# Fitting a minibinder to the surface of PM0491

The target, the uncharacterized protein PM0491 from Pasteurella multocida, poses a problem of mixed chemistry. Its strands and loops present aromatic and aliphatic side chains alongside amides, histidines and charges. A binder has to cover the oily surface without stranding polar groups away from water or a partner.

Target sequence: MQLVFSYIEHKSQVIPVCFWKENHQLHPLTGYLNDPMGGLNYFAFLDKVLSMLRDEDIQQGDISSNSWGVEIHGDQVYFCFLFAQEDTSLHFALSRAVLIDILVLWLAFRSQKPVAGYQEVLSFAEA

The starting design is a 71-residue minibinder: SSAEARAQVQFVIEFLEQQRILSEGYGIDKTGLLEKALSDYEKQRAKEKPGSDMSKAYSRIIEIVKAALAQ

All complexes here are computer models, and the outcomes drawn from them are predictions, not measurements. The binder meets the target with helix 1, helix 2 and the loop between them. Each trial mutates the best design so far, called the template, and is compared with it.

## Helix 1 and the connecting loop

Trial 1 makes the loop mutation D29T, and predicted affinity decreases sharply. Binder D29 forms a backbone-to-backbone hydrogen bond with target H24, whereas the threonine variant cannot be placed reliably on the target. Threonine has the same backbone groups, so that bond alone does not explain the loss.

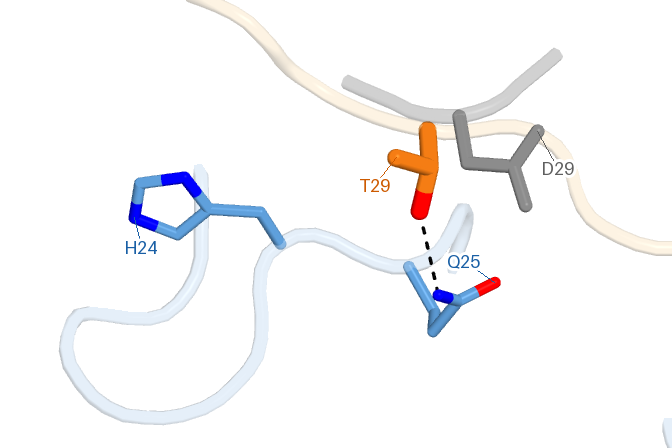
D29T near target H24 and Q25, with the old side chain gray, the new one orange and target residues blue. The close-ups each come from a single predicted structure, whose polar contacts are dashed; a bond that most other predictions lack is treated as absent in the text.

Trial 2 combines E14T, L22M and E24Q, with a strongly negative predicted effect. In the template, E14 and E24 hydrogen-bond to target N66 and H10 respectively, while L22 rests against target V17 and N34. The variant's binding arrangement is uncertain, and no single mutation can be blamed.

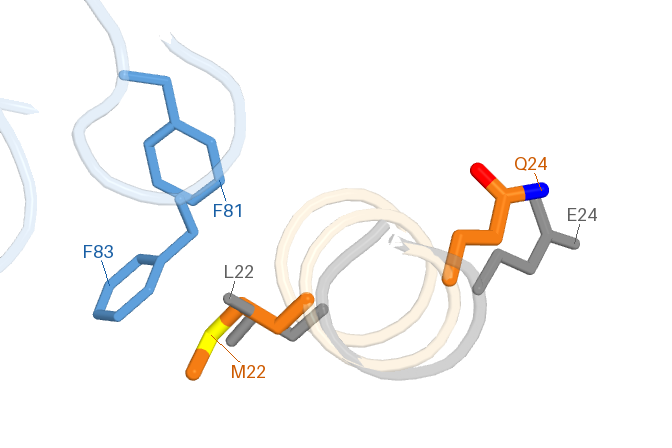
L22M and E24Q with target F81 and F83, the old binder overlaid on the new pose.

In trial 3, E14Q decreases predicted affinity. Glutamine removes the charge but keeps glutamate's length and its hydrogen bond to target N66, and binder F11 adds a backbone hydrogen bond to the same residue. These contacts leave the decrease unexplained, a reminder that an added bond need not improve a design.

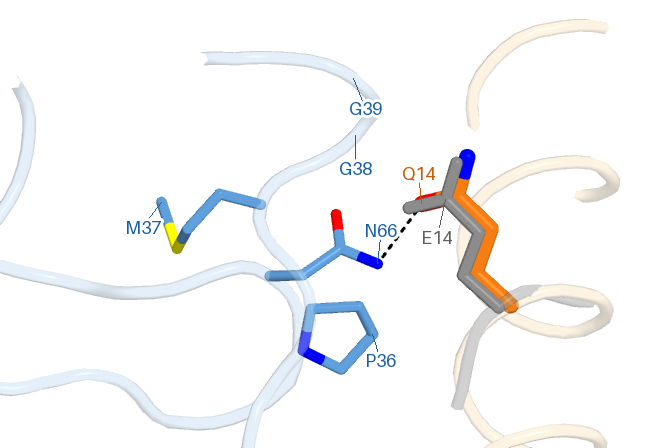
E14Q beside target P36, M37 and N66.

Trial 4 joins E14Q to I28S and D40E, and predicted affinity decreases steeply. The template's I28 leans on target H24, and its D40 lies against target F83 and A84, near the like charge of E86. The variant has no dependable placement, so the new side chains' contacts are unknown.

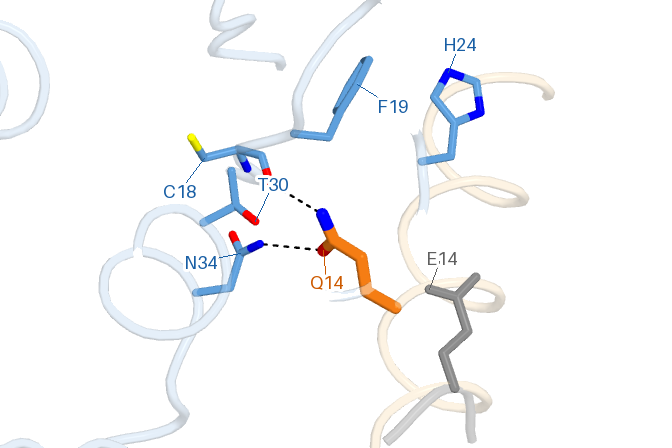
E14Q with target F19, H24 and N34, the old binder superimposed on the new pose.

For F15I, D29K and K36M in trial 5, the predicted effect is strongly negative. Binder F15 nestles against target S67, F81 and F83, while K36 forms a salt bridge with target D87 and a hydrogen bond with S89. Losing the ring or the amine could matter, as could reversing the loop residue's charge, but the modeled complex is too uncertain to say.

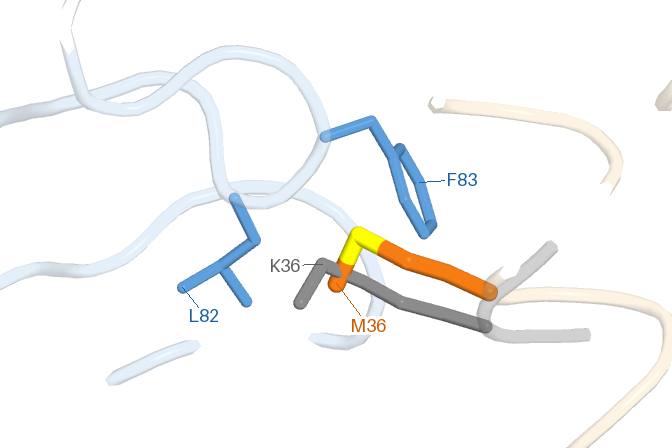
K36M with target L82 and F83, the old binder aligned to the new pose.

Trial 6 introduces F11K, E14N and Q18M, and predicted affinity increases greatly. Binder K11 still lies against target N66 and F83 and adds a backbone hydrogen bond to N66. The shorter N14 keeps its own bond to that residue. M18 gives up a hydrogen bond to the backbone of target N34 but stays against P36, and binder Y26 gains contact with target I8.

Methionine plausibly suits the nonpolar proline ring, and lysine can offer its hydrocarbon stem while leaving its charge in water. The credit cannot be divided, however, and all three mutations enter the template.

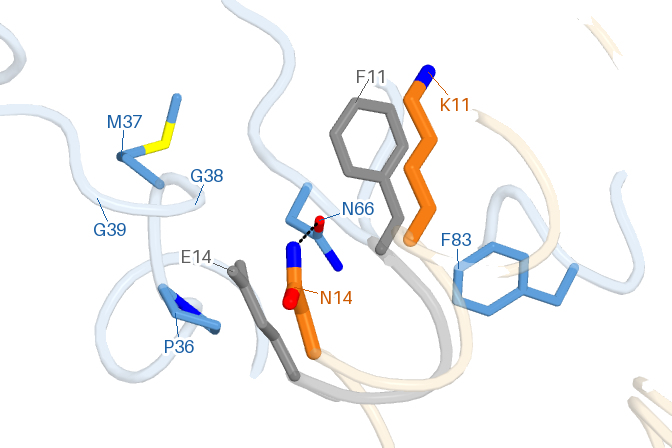
F11K and E14N near target P36, N66 and F83.

Trial 7 tests I28S alone, leaving predicted affinity about the same. In this template I28 only grazes target H24 and L26, as does serine, which may be why the larger side chain is dispensable. Nearby contacts reshuffle: binder L22 trades target V17 for L26, and binder Y26 trades target I8 for V17. The template keeps I28.

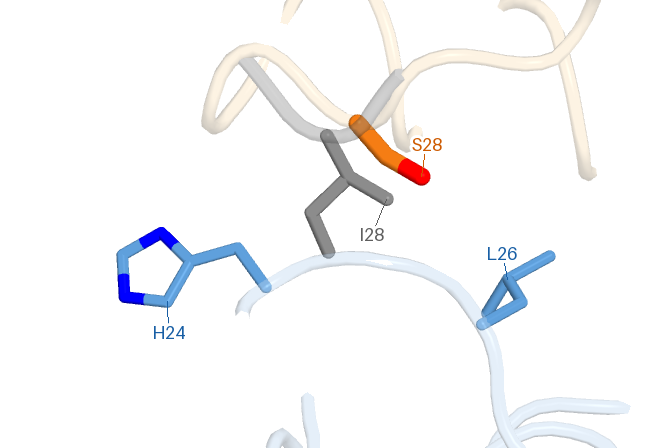
I28S beside target H24 and L26.

## The aromatic patch and the interface rim

Trial 8 brings together F15Q, A37F and Y41V, and the predicted effect is strongly negative. All three positions face the aromatic patch around target F81 and F83, with A37 making only slight contact. The mutations remove two rings and insert another at a new spot, possibly spoiling the fit, though the model gives no trustworthy arrangement to inspect.

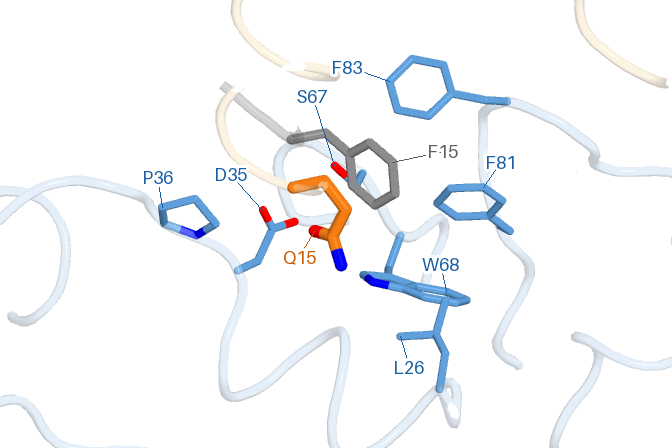
F15Q among target L26, S67, W68, F81 and F83.

With F15V, M18H and K36S in trial 9, predicted affinity decreases markedly. The template uses these positions to reach the target's aromatic patch, P36 and D87 respectively. Valine and serine are much shorter than the residues they replace, and histidine is more polar than methionine. Any of these changes could contribute, and where the variant sits remains unclear.

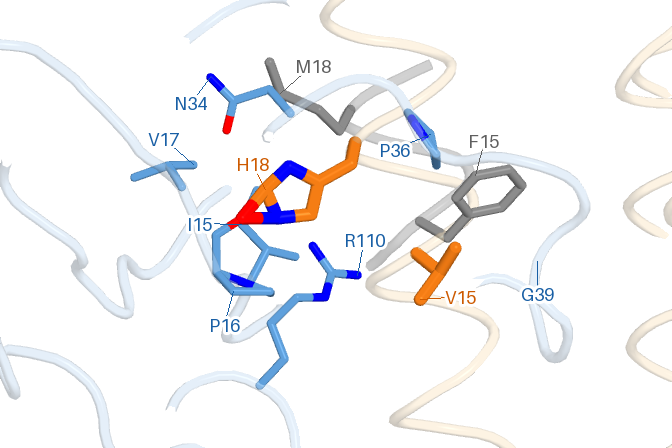
M18H and F15V with target V17, N34 and P36, the old binder overlaid on the new pose.

Trial 10 makes I13R, E24D and I28S, and the predicted effect is negative. Binder position 13 has no lasting target contact before or after, and position 28 remains marginal. D24 still touches target H10 but lacks the hydrogen bond that E24 makes. Aspartate's shorter reach is a reasonable suspect, although this trial does not isolate it.

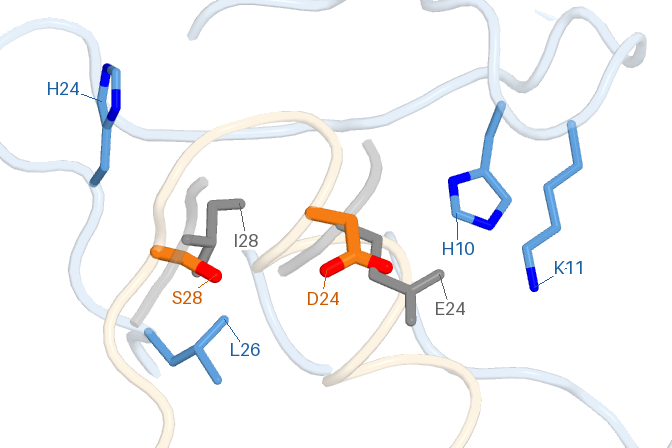
E24D and I28S with target H10, K11, H24 and L26.

Q8L, in trial 11, has an essentially neutral predicted effect. Glutamine and leucine both merely brush target F83, so the added hydrophobic surface probably finds little to cover. The template is unchanged.

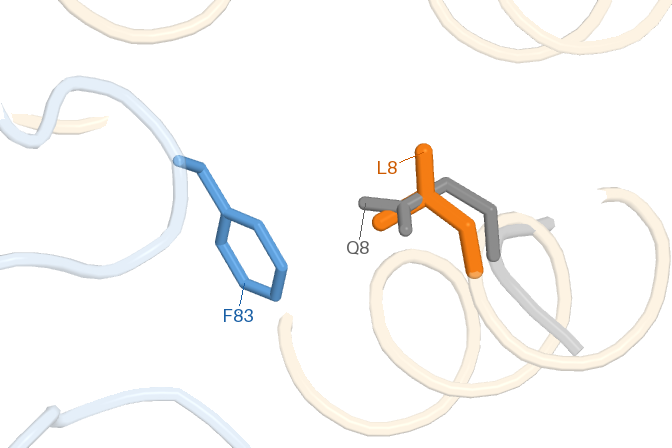
Q8L near target F83.

Trial 12 isolates A37F, and predicted affinity decreases sharply. The new ring presses against target F81 and F83, which alanine hardly reaches, but binder L33 loses its contacts with target L26, W68 and F81. A rigid ring here appears to lift a neighbor off the target, so a local gain in contact can carry a larger cost elsewhere.

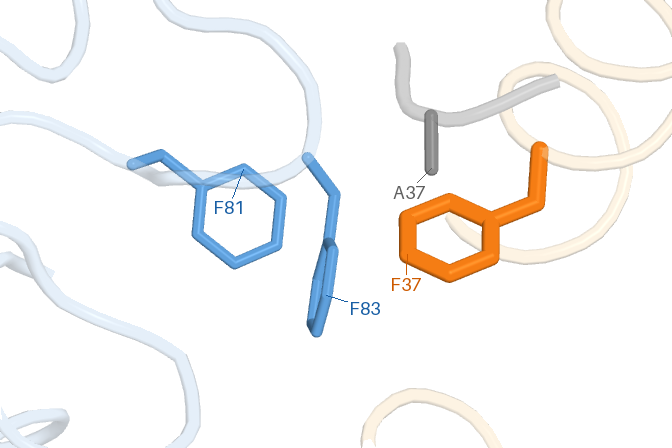
A37F beside target F81 and F83.

Trial 13 combines Q8L, Y26V and L33I, and predicted affinity increases slightly. Binder L8 stays at the fringe of target F83. V26 keeps tyrosine's contacts with target I8 and F19 while dropping H24, and I33 meets target L26, W68, F81 and L90 just as leucine does. Branched aliphatic side chains seem compatible with both nonpolar surfaces, but the contacts reveal no clear source for the small gain. All three mutations are carried forward.

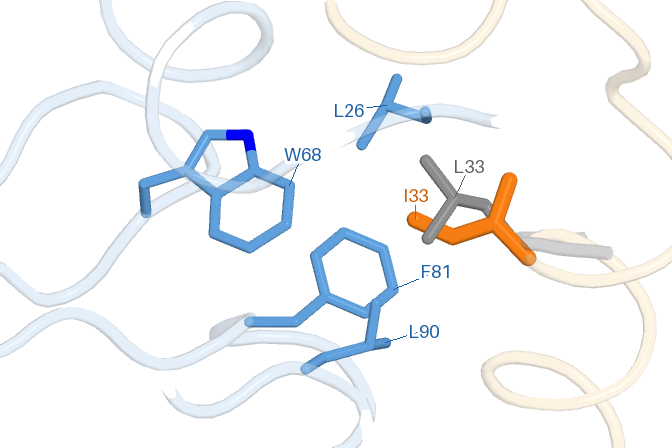
L33I among target L26, W68, F81 and L90.

## Around target L26 and the F83 loop

In trial 14, Q19I, D29V and K36Y leave predicted affinity roughly level. Binder I19 makes fuller contact with target L26, and V29 preserves the backbone bond to target H24. Y36 loses the salt bridge, yet still lies against target D87 and L90 and hydrogen-bonds to S89. Gains and losses may cancel, but neither D29 nor K36 is indispensable in this combination. None of the mutations is kept.

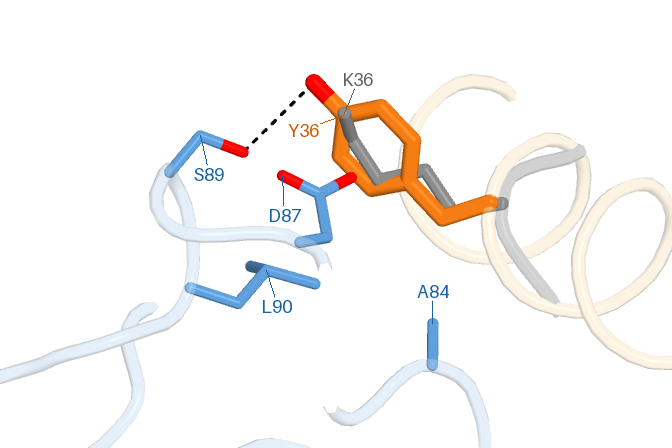
K36Y with target A84, D87, S89 and L90.

Trial 15 makes A37M, with little change in predicted affinity. Methionine reaches target F81 and F83 while binder I33 holds its contacts, although K36 loses target L90 and D40 loses target F83. A flexible chain may fit where phenylalanine crowds, with the caveat that the template has changed since trial 12. Alanine stays.

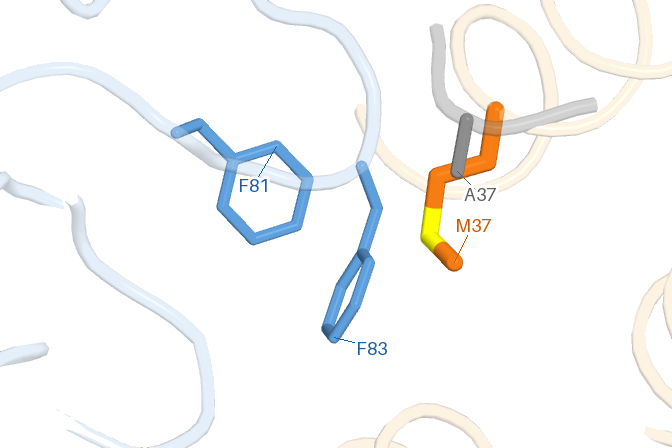
A37M beside target F81 and F83.

Trial 16 tests Q19M, and the predicted effect is positive. Where glutamine only skims target L26, methionine settles against it. Binder F15 and I28 also close on that leucine, and D29 gains a hydrogen bond to target Q25. Replacing an amide with a pliable nonpolar chain likely completes a hydrophobic cluster. Made alone, Q19M can take the credit, and it joins the template.

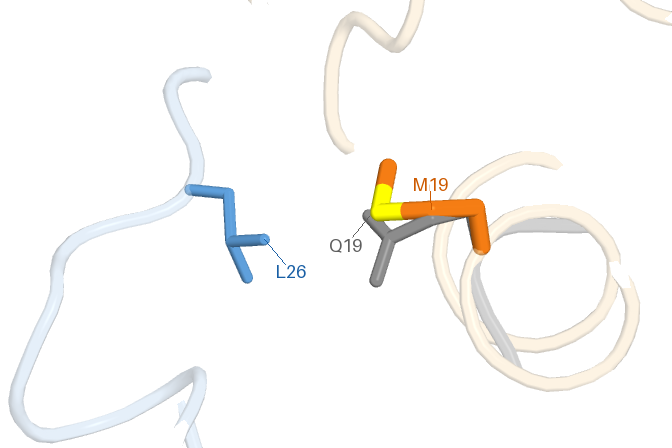
Q19M next to target L26.

With V12W in trial 17, predicted affinity decreases. Both side chains contact target F83, but with tryptophan the hydrogen bonds from binder D29 to target Q25 and from binder K36 to target S89 disappear, and I33 parts from target W68. Despite new contacts with target K11 and H24, the bulky ring seems to nudge the binder into a poorer fit.

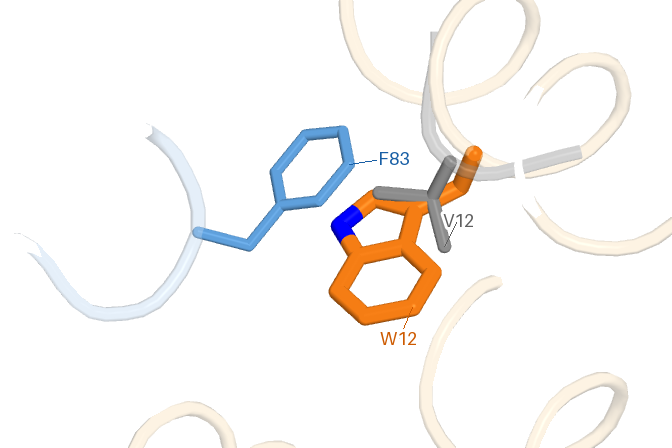
V12W next to target F83.

Trial 18 introduces N14D, Y41A and Q44R, and the predicted effect is about neutral. Binder D14 loses the hydrogen bond to target N66, A41 no longer reaches target F83, and R44 makes only glancing contact with target Q85. Other contacts may compensate: binder L8 meets target F83, R20 hydrogen-bonds to target H10, and K43 forms a salt bridge with target E86. The template stands.

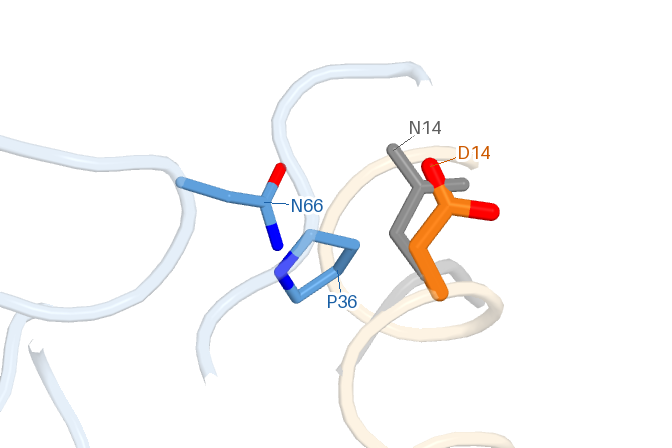
N14D near target P36 and N66.

Trial 19 makes K11H, F15A and D29Q, and predicted affinity decreases greatly. Binder F15 spans target L26, S67, F81 and F83, whereas alanine reaches only F83. H11 keeps target N66 but loses F83, N14 loses its bond to target N66, and Q29 retains the backbone bond to target H24. The space left by the phenyl ring is a likely cause, though the accompanying mutations prevent a firm assignment.

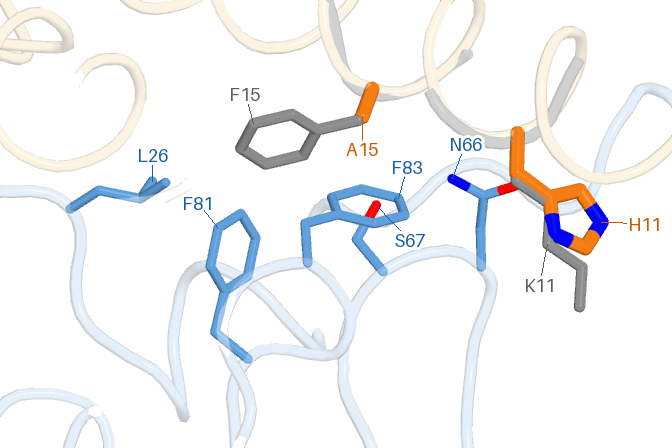
F15A and K11H with target L26, N66, S67, F81 and F83.

## The interface as a whole

The best design overall is the template from trial 16: SSAEARALVQKVINFLEMMRILSEGVGIDKTGILEKALSDYEKQRAKEKPGSDMSKAYSRIIEIVKAALAQ

It carries Q8L, F11K, E14N, Q18M, Q19M, Y26V and L33I. Its interface is modeled with confidence, and its predicted affinity is far higher than that of the start.

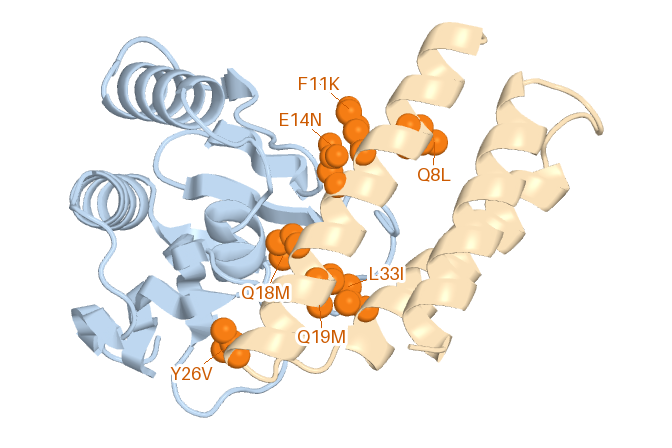
The whole final complex, with the target pale blue, the binder pale orange and side chains that differ from the start as orange spheres.

The predictions favor a closely fitted hydrophobic center over target L26, W68, F81 and F83. On the binder, that means phenylalanine at 15, methionine at 19 and isoleucine or leucine at 33. Methionine at 19 has the cleanest support. Every variant lacking F15 has much lower predicted affinity, although each also carries other mutations. Nonpolar side chains at binder positions 18, 21, 22 and 26 extend the cover to target P36, I15, V17 and F19 respectively.

Around this center, the favored design pairs binder K11 and N14 with target N66, E24 with target H10, D29 with target H24 and Q25, and K36 with target D87 and S89. Some of these polar contacts can be traded in combination without a predicted loss, but glutamine at 14 and threonine at 29 are each unfavorable when introduced alone into the start.

The predictions also argue against adding large rings at binder positions 12 and 37. They favor valine at 12 and alanine or flexible methionine at 37, which leave position 33 seated against the target's hydrophobic center.